Interviewer: A valine sits in a loop at the heart of this site, next to an aspartate. The target is a bacterial CBS domain-containing protein, and the binder is a nanobody.

The target sequence: MKTVTKKEEKVRDRMSSSVISVTSDDTLKTAMDLLARKKIRELPVIEKSRLVGIVTDRDLREIAPSYPLFRDSQEIHQHLKRLKVANAMTVDPLVIDPEAPLVSAAEILLRYQIGSLPVVENQRVVGIVSVSDILKAYIEQNRRGQKKA

The starting nanobody: DVQLVESGGGLVHPGGSLRLSCAASGRTISTYTMGWFRQAPGKDREFVAAIVWSGSYTYYADSVQGRFTISRDNDKNSVYLQMNSLKPEDTAVYYCAATLRRKRLTYSENYDYWGRGTQVTVSS

The predicted pose of the binder on its target:
């Protein structure tokens, strides 16, 4: 296998720039529906254009531990309408700059055992970078290194 | 090793105002999320307000939204709760609390340090 000189990738090269968010006063039902409809696993929580938290599908499952006790979806629906995103979110989440090396994002995700990082520039959320994005970059670079000379 | 002491409680008529103070010692609170909780006789301790360590975000229980304001003063290592338009149902012992946690901050079990509390009584 031949060694290939790799260009340093930045967070912006792999991040998703289509960011869907909620506010801290939104209900957990709204957040759950949005996660499902958009097929995403996390939502930045934004107040007055600033990132204040992050909420995940796991957070929603953990805050409603009585799901087996509900007999139908209407009972679950009503329970989630009574709770707000603020009740489940992680406040002051870790963030990363779009110009940071992609490896820096990987180190943070691994060290803190988290699945994604909001990408913030000038106090605004401009993207999200995930473990999946890191893995895709790794796979792509190893495929390049395995190509025949 | 963070010690918290509340003050500023007392007796007030409905519609009145009080300002609670929470003085911290042992360590600076600049890295802590600070919260206020309250407990009325025969009831569970309930969340009132929180201010995150950075000061960038505050949030409140629905029952106090628009009437109470939480703030912090890093120079005095203190946190405050300004309580306006007080109602008889605000009568309780008010507790200051501190945590390094970043998740589920409306739940008292996630706060590591607590004050002894200060009584607030709103007489009708």
């Amino acid at each position: 296998m031949k060694t290939v000189t790799k260009k340093e990738e930045k967070v912006r090269d792999r991040m998703s720039s289509s960011v869907i968010s909620v506010t801290s006063d939104d209900t957990l039902k709204t957040a759950m529906d949005l996660l499902a409809r958009k097929k995403i696993r996390e939502l930045p929580v934004i107040e007055k254009s600033r990132l204040v938290g992050i909420v995940t599908d796991r957070d929603l499952r953990e805050i409603a531990p009585s799901y087996p006790l509900f007999r139908d979806s209407q009972e679950i629906h009503q329970h989630l309408k009574r709770l707000k995103v603020a009740n489940a979110m992680t406040v002051d989440p870790l963030v990363i700059d779009p110009e940071a090396p992609l490896v820096s994002a990987a180190e943070i995700l691994l060290r803190y055992q988290i699945g994604s990082l909001p990408v913030v520039e000038n106090q605004r959320v401009v993207g999200i970078v995930s473990v999946s994005d890191i893995l895709k970059a790794y796979i792509e670079q190893n495929r390049r290194g395995q190509k025949k000379a | 090793d963070v010690q918290l002491v509340e003050s500023g409680g007392g007796l007030v008529h409905p519609g009145g105002s009080l300002r609670l103070s929470c003085a911290a010692s042992g360590r600076t609170i600049s890295t802590y999320t600070m919260g206020w909780f309250r407990q009325a006789p025969g009831k569970d301790r309930e969340f009132v307000a929180a201010i995150v360590w950075s000061g960038s975000y505050t949030y409140y229980a629905d029952s106090v939204q628009g009437r109470f304001t939480i703030s912090r003063d890093n120079d005095k290592n203190s946190v405050y709760l300004q309580m306006n338009s007080l109602k008889p149902e605000d009568t309780a012992v008010y507790y200051c609390a501190a945590t390094l946690r970043r998740k589920r901050l409306t739940y008292s079990e996630n706060y590591d340090y607590w004050g002894r509390g200060t009584q607030v009584t709103v007489s009708s």

How should we read the results?

Designer: All structures and binding effects are model predictions, so experiments might disagree. Numbering runs sequentially along each chain, with no antibody scheme. That target valine is Val91, and the nanobody meets the site mainly through its CDR2 and CDR3 loops.

Interviewer: Take Y57W with R102K. In CDR2, Tyr57 hydrogen-bonds to the target's Ser24 and rests on its Val52 and Met89. In CDR3, Arg102 bonds to the backbone of target Val91 and Asp92.

Designer: Predicted affinity is much higher, making this the best design so far. Trp57 lacks the Ser24 bond but covers target Val52, Ala86, Met89 and Val91. Lys102 keeps the backbone bonds and adds packing against Val91 and Asp92. The larger ring probably suits this nonpolar patch, though either replacement could be responsible.

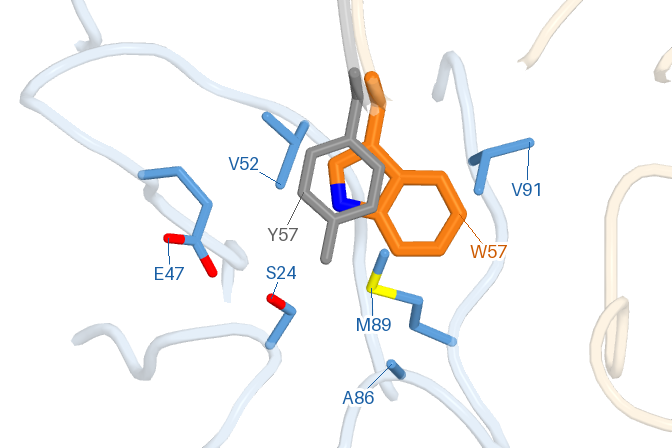
Y57W near target Ser24, Val52, Ala86, Met89 and Val91, with the old side chain gray, the new one orange and target residues blue. These views use one predicted model apiece and draw its polar contacts as dashes; the text follows the consensus of the predictions, so the two can differ.

Interviewer: What about R104Q and L105A in CDR3? Arg104 only grazes the target's Glu62 and Asn87 through Met89, while Leu105 leans on its Val91.

Designer: This variant has far lower predicted affinity and no reliable binding position. Removing a charge near an acidic residue could hurt, as could trimming a nonpolar contact down to alanine.

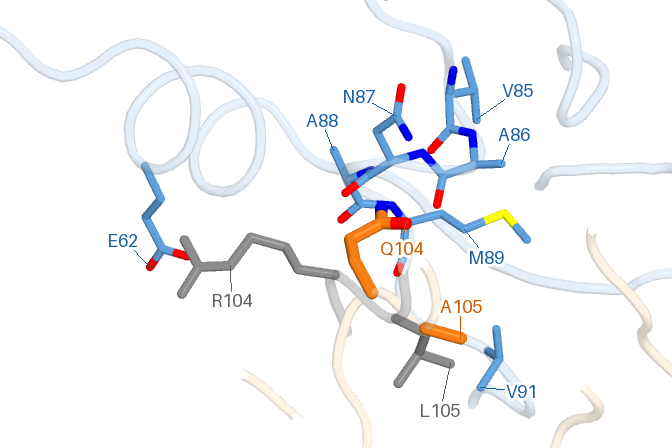
R104Q and L105A, overlaid on the earlier pose, near target Glu62, Asn87 and Val91.

Interviewer: Next, R104K changes that same arginine, alongside T33N in CDR1, where Thr33 has no lasting contact.

Designer: Predicted affinity is higher, and both replacements carry forward. Lys104 forms a salt bridge with target Glu62, which the binder's Lys103 gives up, and packs against target Ile63. Asn33 just brushes target Val91, and the binder's Trp57 gains a hydrogen bond to target Ser24. Lysine may fit this acidic helix well, but its contribution isn't isolated.

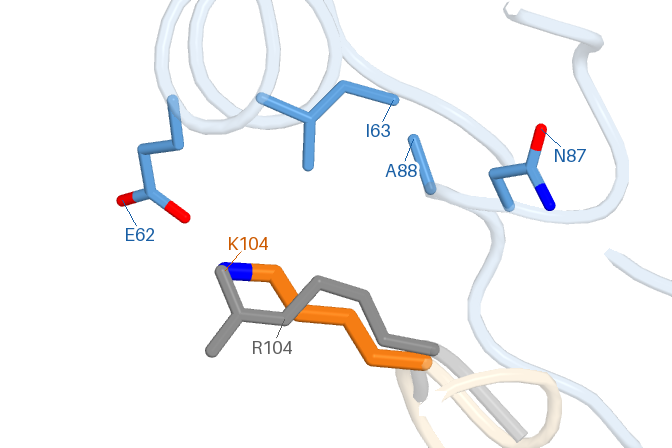
R104K beside target Glu62 and Ile63.

Interviewer: And K103H with Y107H? In CDR3, Lys103 has a salt bridge to the target's Asp59, and Tyr107 lies against its Asn87.

Designer: Predicted affinity is about the same, so neither is adopted. His103 only packs on Asp59, while His107 stays against Asn87 and bonds to its backbone. The binder's Lys104 shifts from target Glu62 and Ile63 to Ala88 and Met89. The new contacts may offset the lost salt bridges.

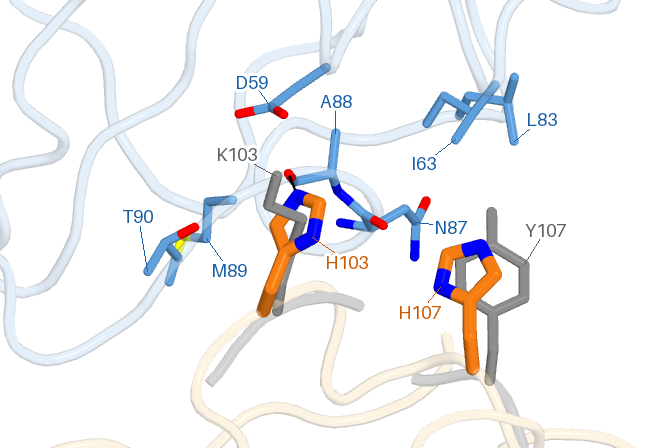
K103H and Y107H near target Asp59, Ile63 and Asn87.

Interviewer: How does V52K with Y107T fare? The binder's own Val52, in CDR2, touches target Val91, and Tyr107 touches target Asn87.

Designer: Much lower affinity is predicted, with no convincing placement. A long, charged lysine may be awkward against a valine, and threonine cannot cover what a ring does.

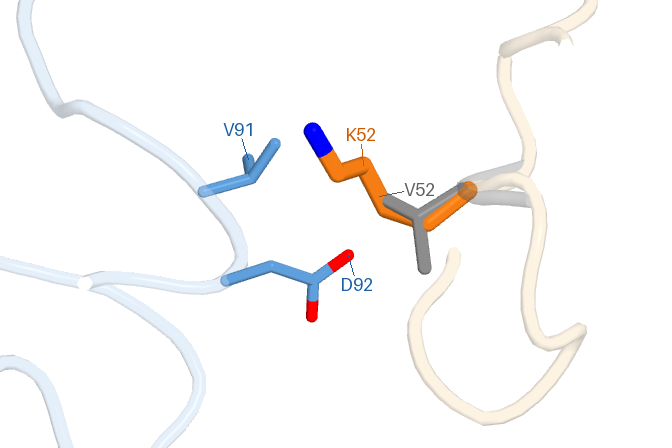
V52K, overlaid on the earlier pose, near target Val91 and Asp92.

Interviewer: Consider K102M and K104L. Lys102 lies along the target's Val91 and Asp92, bonding to their backbone, and Lys104 meets its Glu62 and Ile63.

Designer: Predicted affinity falls sharply, and the complex is uncertain. Both replacements keep nonpolar bulk but remove a positive charge, which suggests that this acidic surface favors some charge in CDR3.

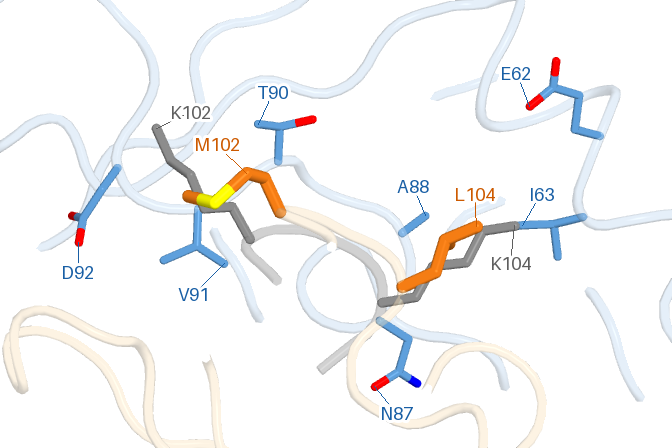
K102M and K104L near target Glu62, Ile63, Val91 and Asp92.

Interviewer: Then S54F with Y107W. Ser54, in CDR2, has no stable contact at this point, and Tyr107 still rests on target Asn87.

Designer: Predicted affinity is far lower, with no trustworthy pose to inspect. Both side chains grow, so crowding at either position is plausible.

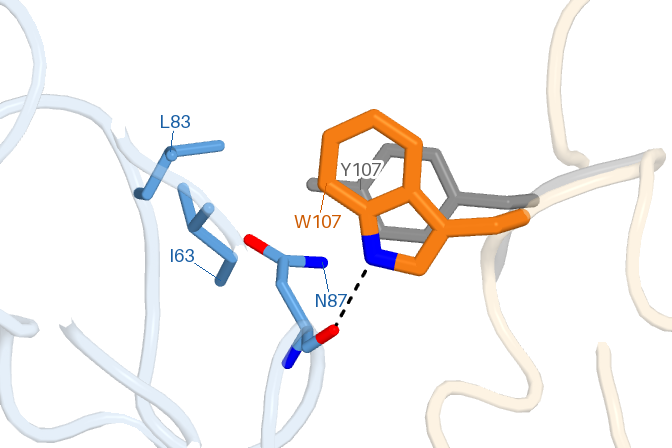
Y107W near target Ile63, Leu83 and Asn87.

Interviewer: What happens with K104R and Y107K? These replace the lysine at the target's Glu62 and Ile63, and the tyrosine at its Asn87.

Designer: Predicted affinity is lower. Arg104 keeps the salt bridge and adds backbone bonds to target Asp59 and Met89, and the binder's Lys103 regains Glu62. However, Lys107 finds no steady partner, and the binder's Trp57 loses its bond to target Ser24. Those losses may outweigh the extra contacts.

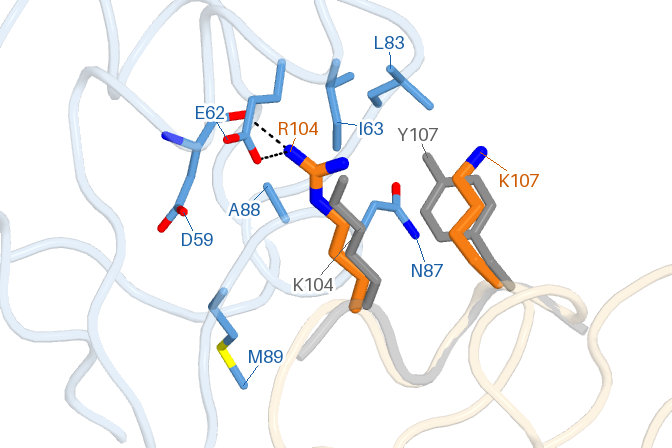
K104R and Y107K near target Asp59, Glu62, Asn87 and Met89.

Interviewer: Back in CDR2, there is S54N with W57F. Ser54 holds no steady contact, while Trp57 bonds to the target's Ser24 and covers its Val52, Ala86, Met89 and Val91.

Designer: The prediction is for lower affinity. Asn54 finds no partner either. Phe57 cannot donate the hydrogen bond and no longer reaches Ala86 or Val91. The binder's Tyr59 also lets go of target Ser24 and Asp25, although its Lys102 gains a salt bridge to target Asp92. The smaller ring probably covers the patch less well.

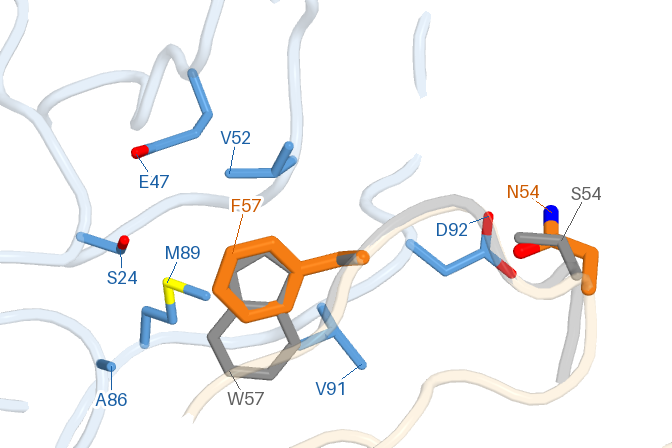
W57F and S54N near target Ser24, Val52, Met89 and Asp92.

Interviewer: And L105Y with T106R in CDR3? Leu105 sits on the target's Val91, and Thr106 hydrogen-bonds to its Asn87.

Designer: A large drop in predicted affinity follows, and the nanobody cannot be placed confidently. The two larger neighbors may not fit against this surface.

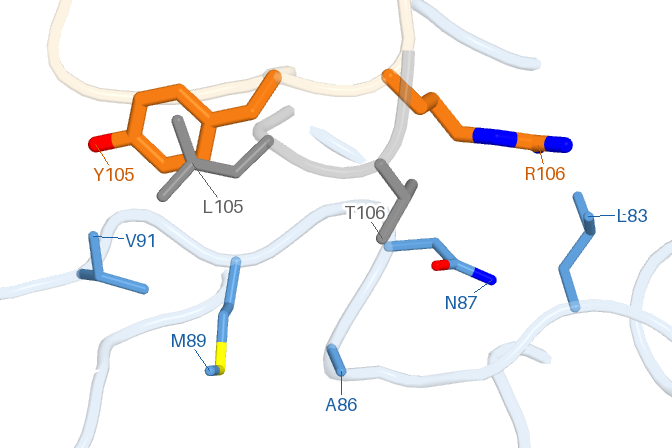
L105Y and T106R near target Ala86, Asn87 and Val91.

Interviewer: Now W53S with T106L. Trp53, in CDR2, hydrogen-bonds to the target's Asp92, and Thr106 to its Asn87.

Designer: Predicted affinity is higher, and this becomes the best design so far. Ser53 scarcely reaches Asp92, while Leu106 packs against target Ala86 and Asn87. The binder's Tyr107 now supplies a hydrogen bond to Asn87, and its Tyr59 adds packing on target Asp25. Leucine may add useful nonpolar contact while its neighbor meets the polar need, though Ser53 could contribute too.

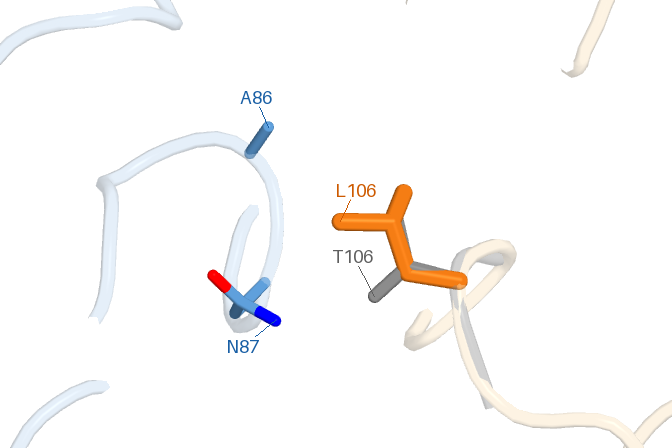
T106L beside target Ala86 and Asn87.

Interviewer: What of K103N and L106F? Lys103 pairs with the target's Asp59, and Leu106 covers its Ala86 and Asn87.

Designer: Predicted affinity is much lower. Asn103 loses the salt bridge and only skims target Ala88 through Thr90. Phe106 keeps leucine's partners, but the binder's Trp57 loses its bond to target Ser24, and its Tyr59 packs less. The lost charge may matter, or the ring may nudge CDR2 out of place.

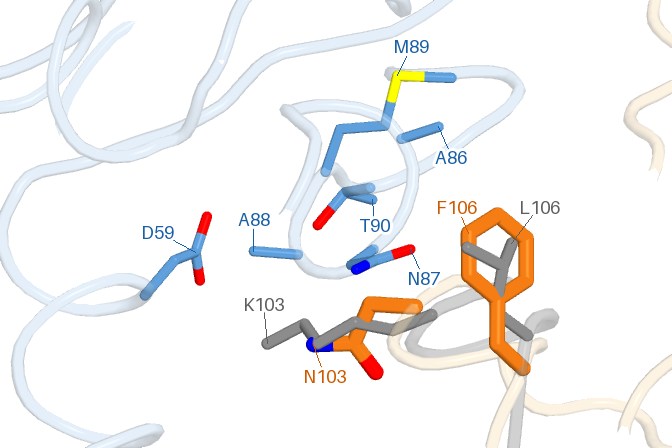
K103N and L106F near target Asp59, Ala86 and Asn87.

Interviewer: Suppose that lysine at target Asp59 changes by K103R, together with N110S, a CDR3 position with no regular contact.

Designer: Predicted affinity hardly moves, so the best design so far stands. Arg103 bridges both Asp59 and Glu62 of the target and packs on its Thr90, while Ser110 stays uninvolved. The contacts don't explain the lack of gain.

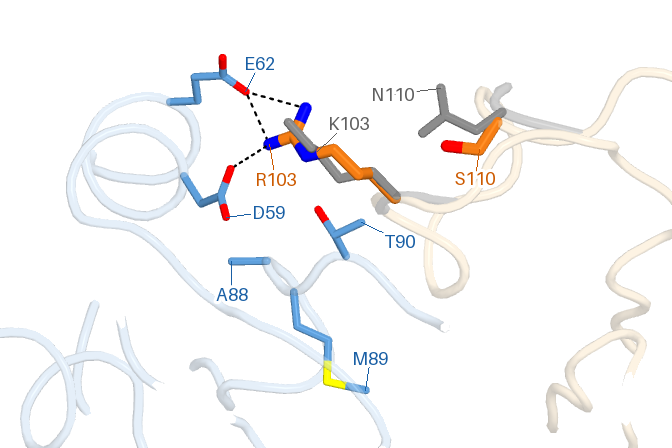
K103R and N110S, with target Asp59, Glu62 and Thr90.

Interviewer: How about L106N and Y107N? Leu106 lies on the target's Ala86 and Asn87, and Tyr107 now packs on its Ile63 and Asn87, bonding to the latter.

Designer: This pair gives lower predicted affinity. Asn106 hardly touches Asn87, and Asn107 holds nothing consistently. The binder's Tyr59 leaves target Ser24 and Asp25 to bond with Asn87. Short polar side chains probably leave too much surface uncovered.

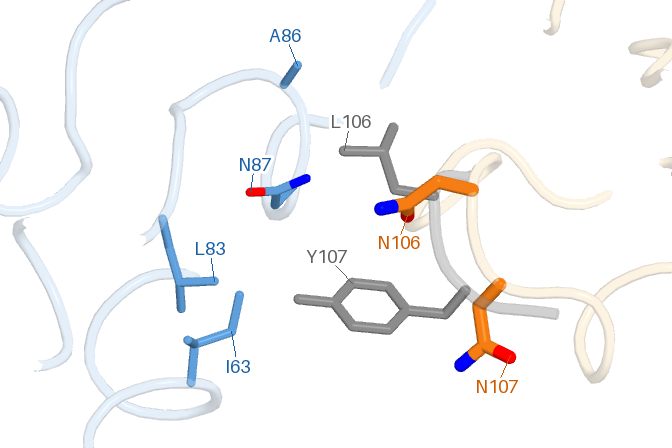
L106N and Y107N near target Ile63, Ala86 and Asn87.

Interviewer: K103R also appears with V52S. The binder's Lys103 pairs with target Asp59, and the binder's Val52 touches target Val91.

Designer: Predicted affinity is essentially unchanged, and neither is kept. Arg103 again reaches target Asp59, Glu62 and Thr90. Ser52 still touches Val91, though the binder's Trp57 loses its packing on target Ser24. Position 52 seems to tolerate a small side chain even if it is polar.

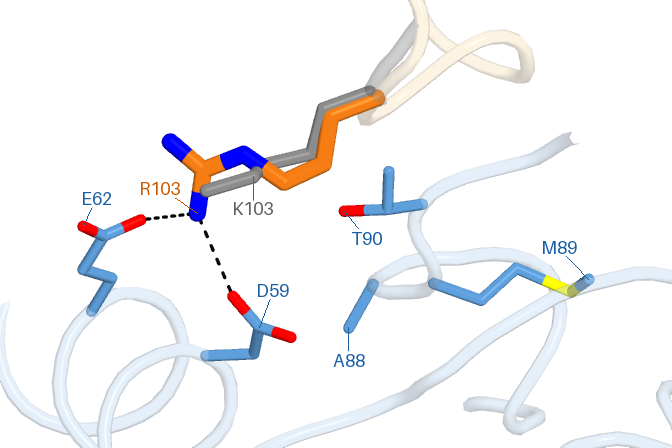
K103R near target Asp59, Glu62 and Thr90.

Interviewer: And W57F with L106Y? Trp57 spans the target's Ser24 and the patch around its Met89, while Leu106 rests on its Ala86 and Asn87.

Designer: Affinity is predicted to be far lower, with no dependable pose. That echoes the earlier variants carrying Phe57 or a ring at 106, so both replacements may contribute.

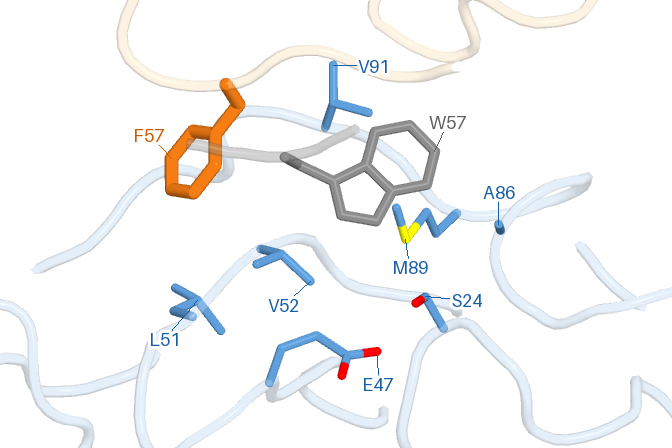
W57F near target Ser24, Val52, Ala86, Met89 and Val91.

Interviewer: What about S54V and L106Q? Ser54 now lightly touches the target's Asp92, and Leu106 covers its Ala86 and Asn87.

Designer: Predicted affinity is much lower. Val54 packs against Asp92, and Gln106 bonds to the backbone of Asn87 but leaves Ala86. The binder's Trp57 and Tyr59 lose their bonds to target Ser24 and Asp25, with Tyr59 turning to Asn87. A nonpolar group beside a carboxylate may be costly, as may uncovering the alanine.

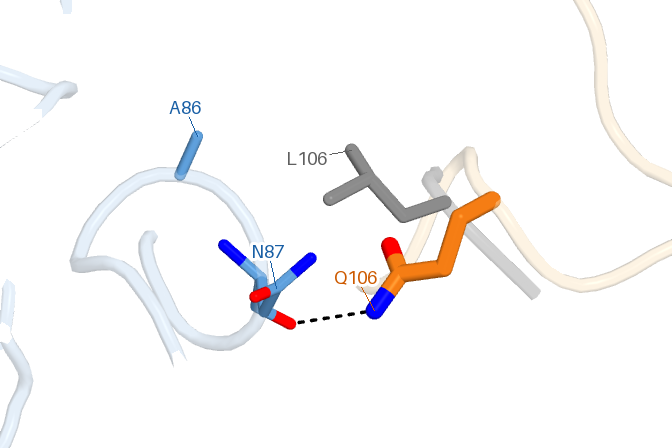
L106Q beside target Ala86 and Asn87.

Interviewer: Which design is best overall?

Designer: The one carrying T33N, W53S, Y57W, R102K, R104K and T106L. Its predicted affinity is much higher than the starting nanobody's, and its modelled interface is confident.

Its sequence: DVQLVESGGGLVHPGGSLRLSCAASGRTISTYNMGWFRQAPGKDREFVAAIVSSGSWTYYADSVQGRFTISRDNDKNSVYLQMNSLKPEDTAVYYCAATLRKKKLLYSENYDYWGRGTQVTVSS

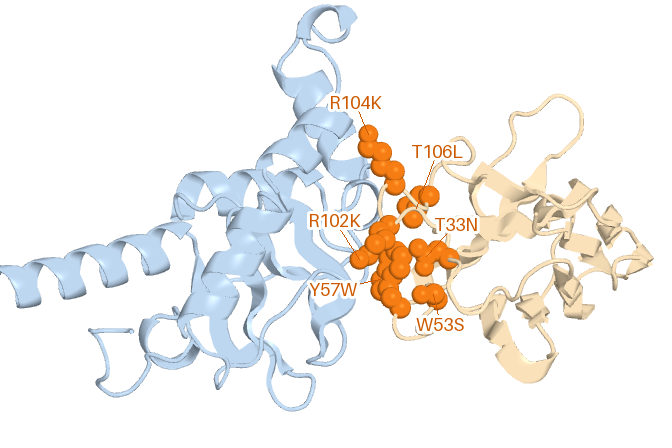
The whole final complex, with the target pale blue, the binder pale orange and side chains that differ from the start as orange spheres.

Interviewer: So what does this target want from a binder?

Designer: The replacements came in pairs, so single-position preferences are inferences. The predictions favor a broad ring at binder position 57, with tryptophan covering the target's Val52, Ala86, Met89 and Val91 and bonding to its Ser24. Nearby, the binder's Tyr59 meets target Asp25, and its framework Asp62 pairs with target Lys84. Target Val91 is enclosed by a small residue at binder position 52, leucine at 105, and Lys102, which also bonds to its backbone.

They also favor positive charge in CDR3 facing the target's acidic residues. Lysine or arginine serves at 103, against target Asp59, and histidine is tolerated in one pairing. Lys104 is retained, although it has no steady contact in the final model. Around the target's Ala86, Asn87 and Ile63, the preferred combination is leucine at 106 and tyrosine at 107.

What the predictions disfavor is shrinking Trp57 to phenylalanine, removing the charge at 104, placing rings or longer polar side chains at 106, adding bulk at 52 or 54, and swapping Tyr107 for lysine, tryptophan or a short polar residue.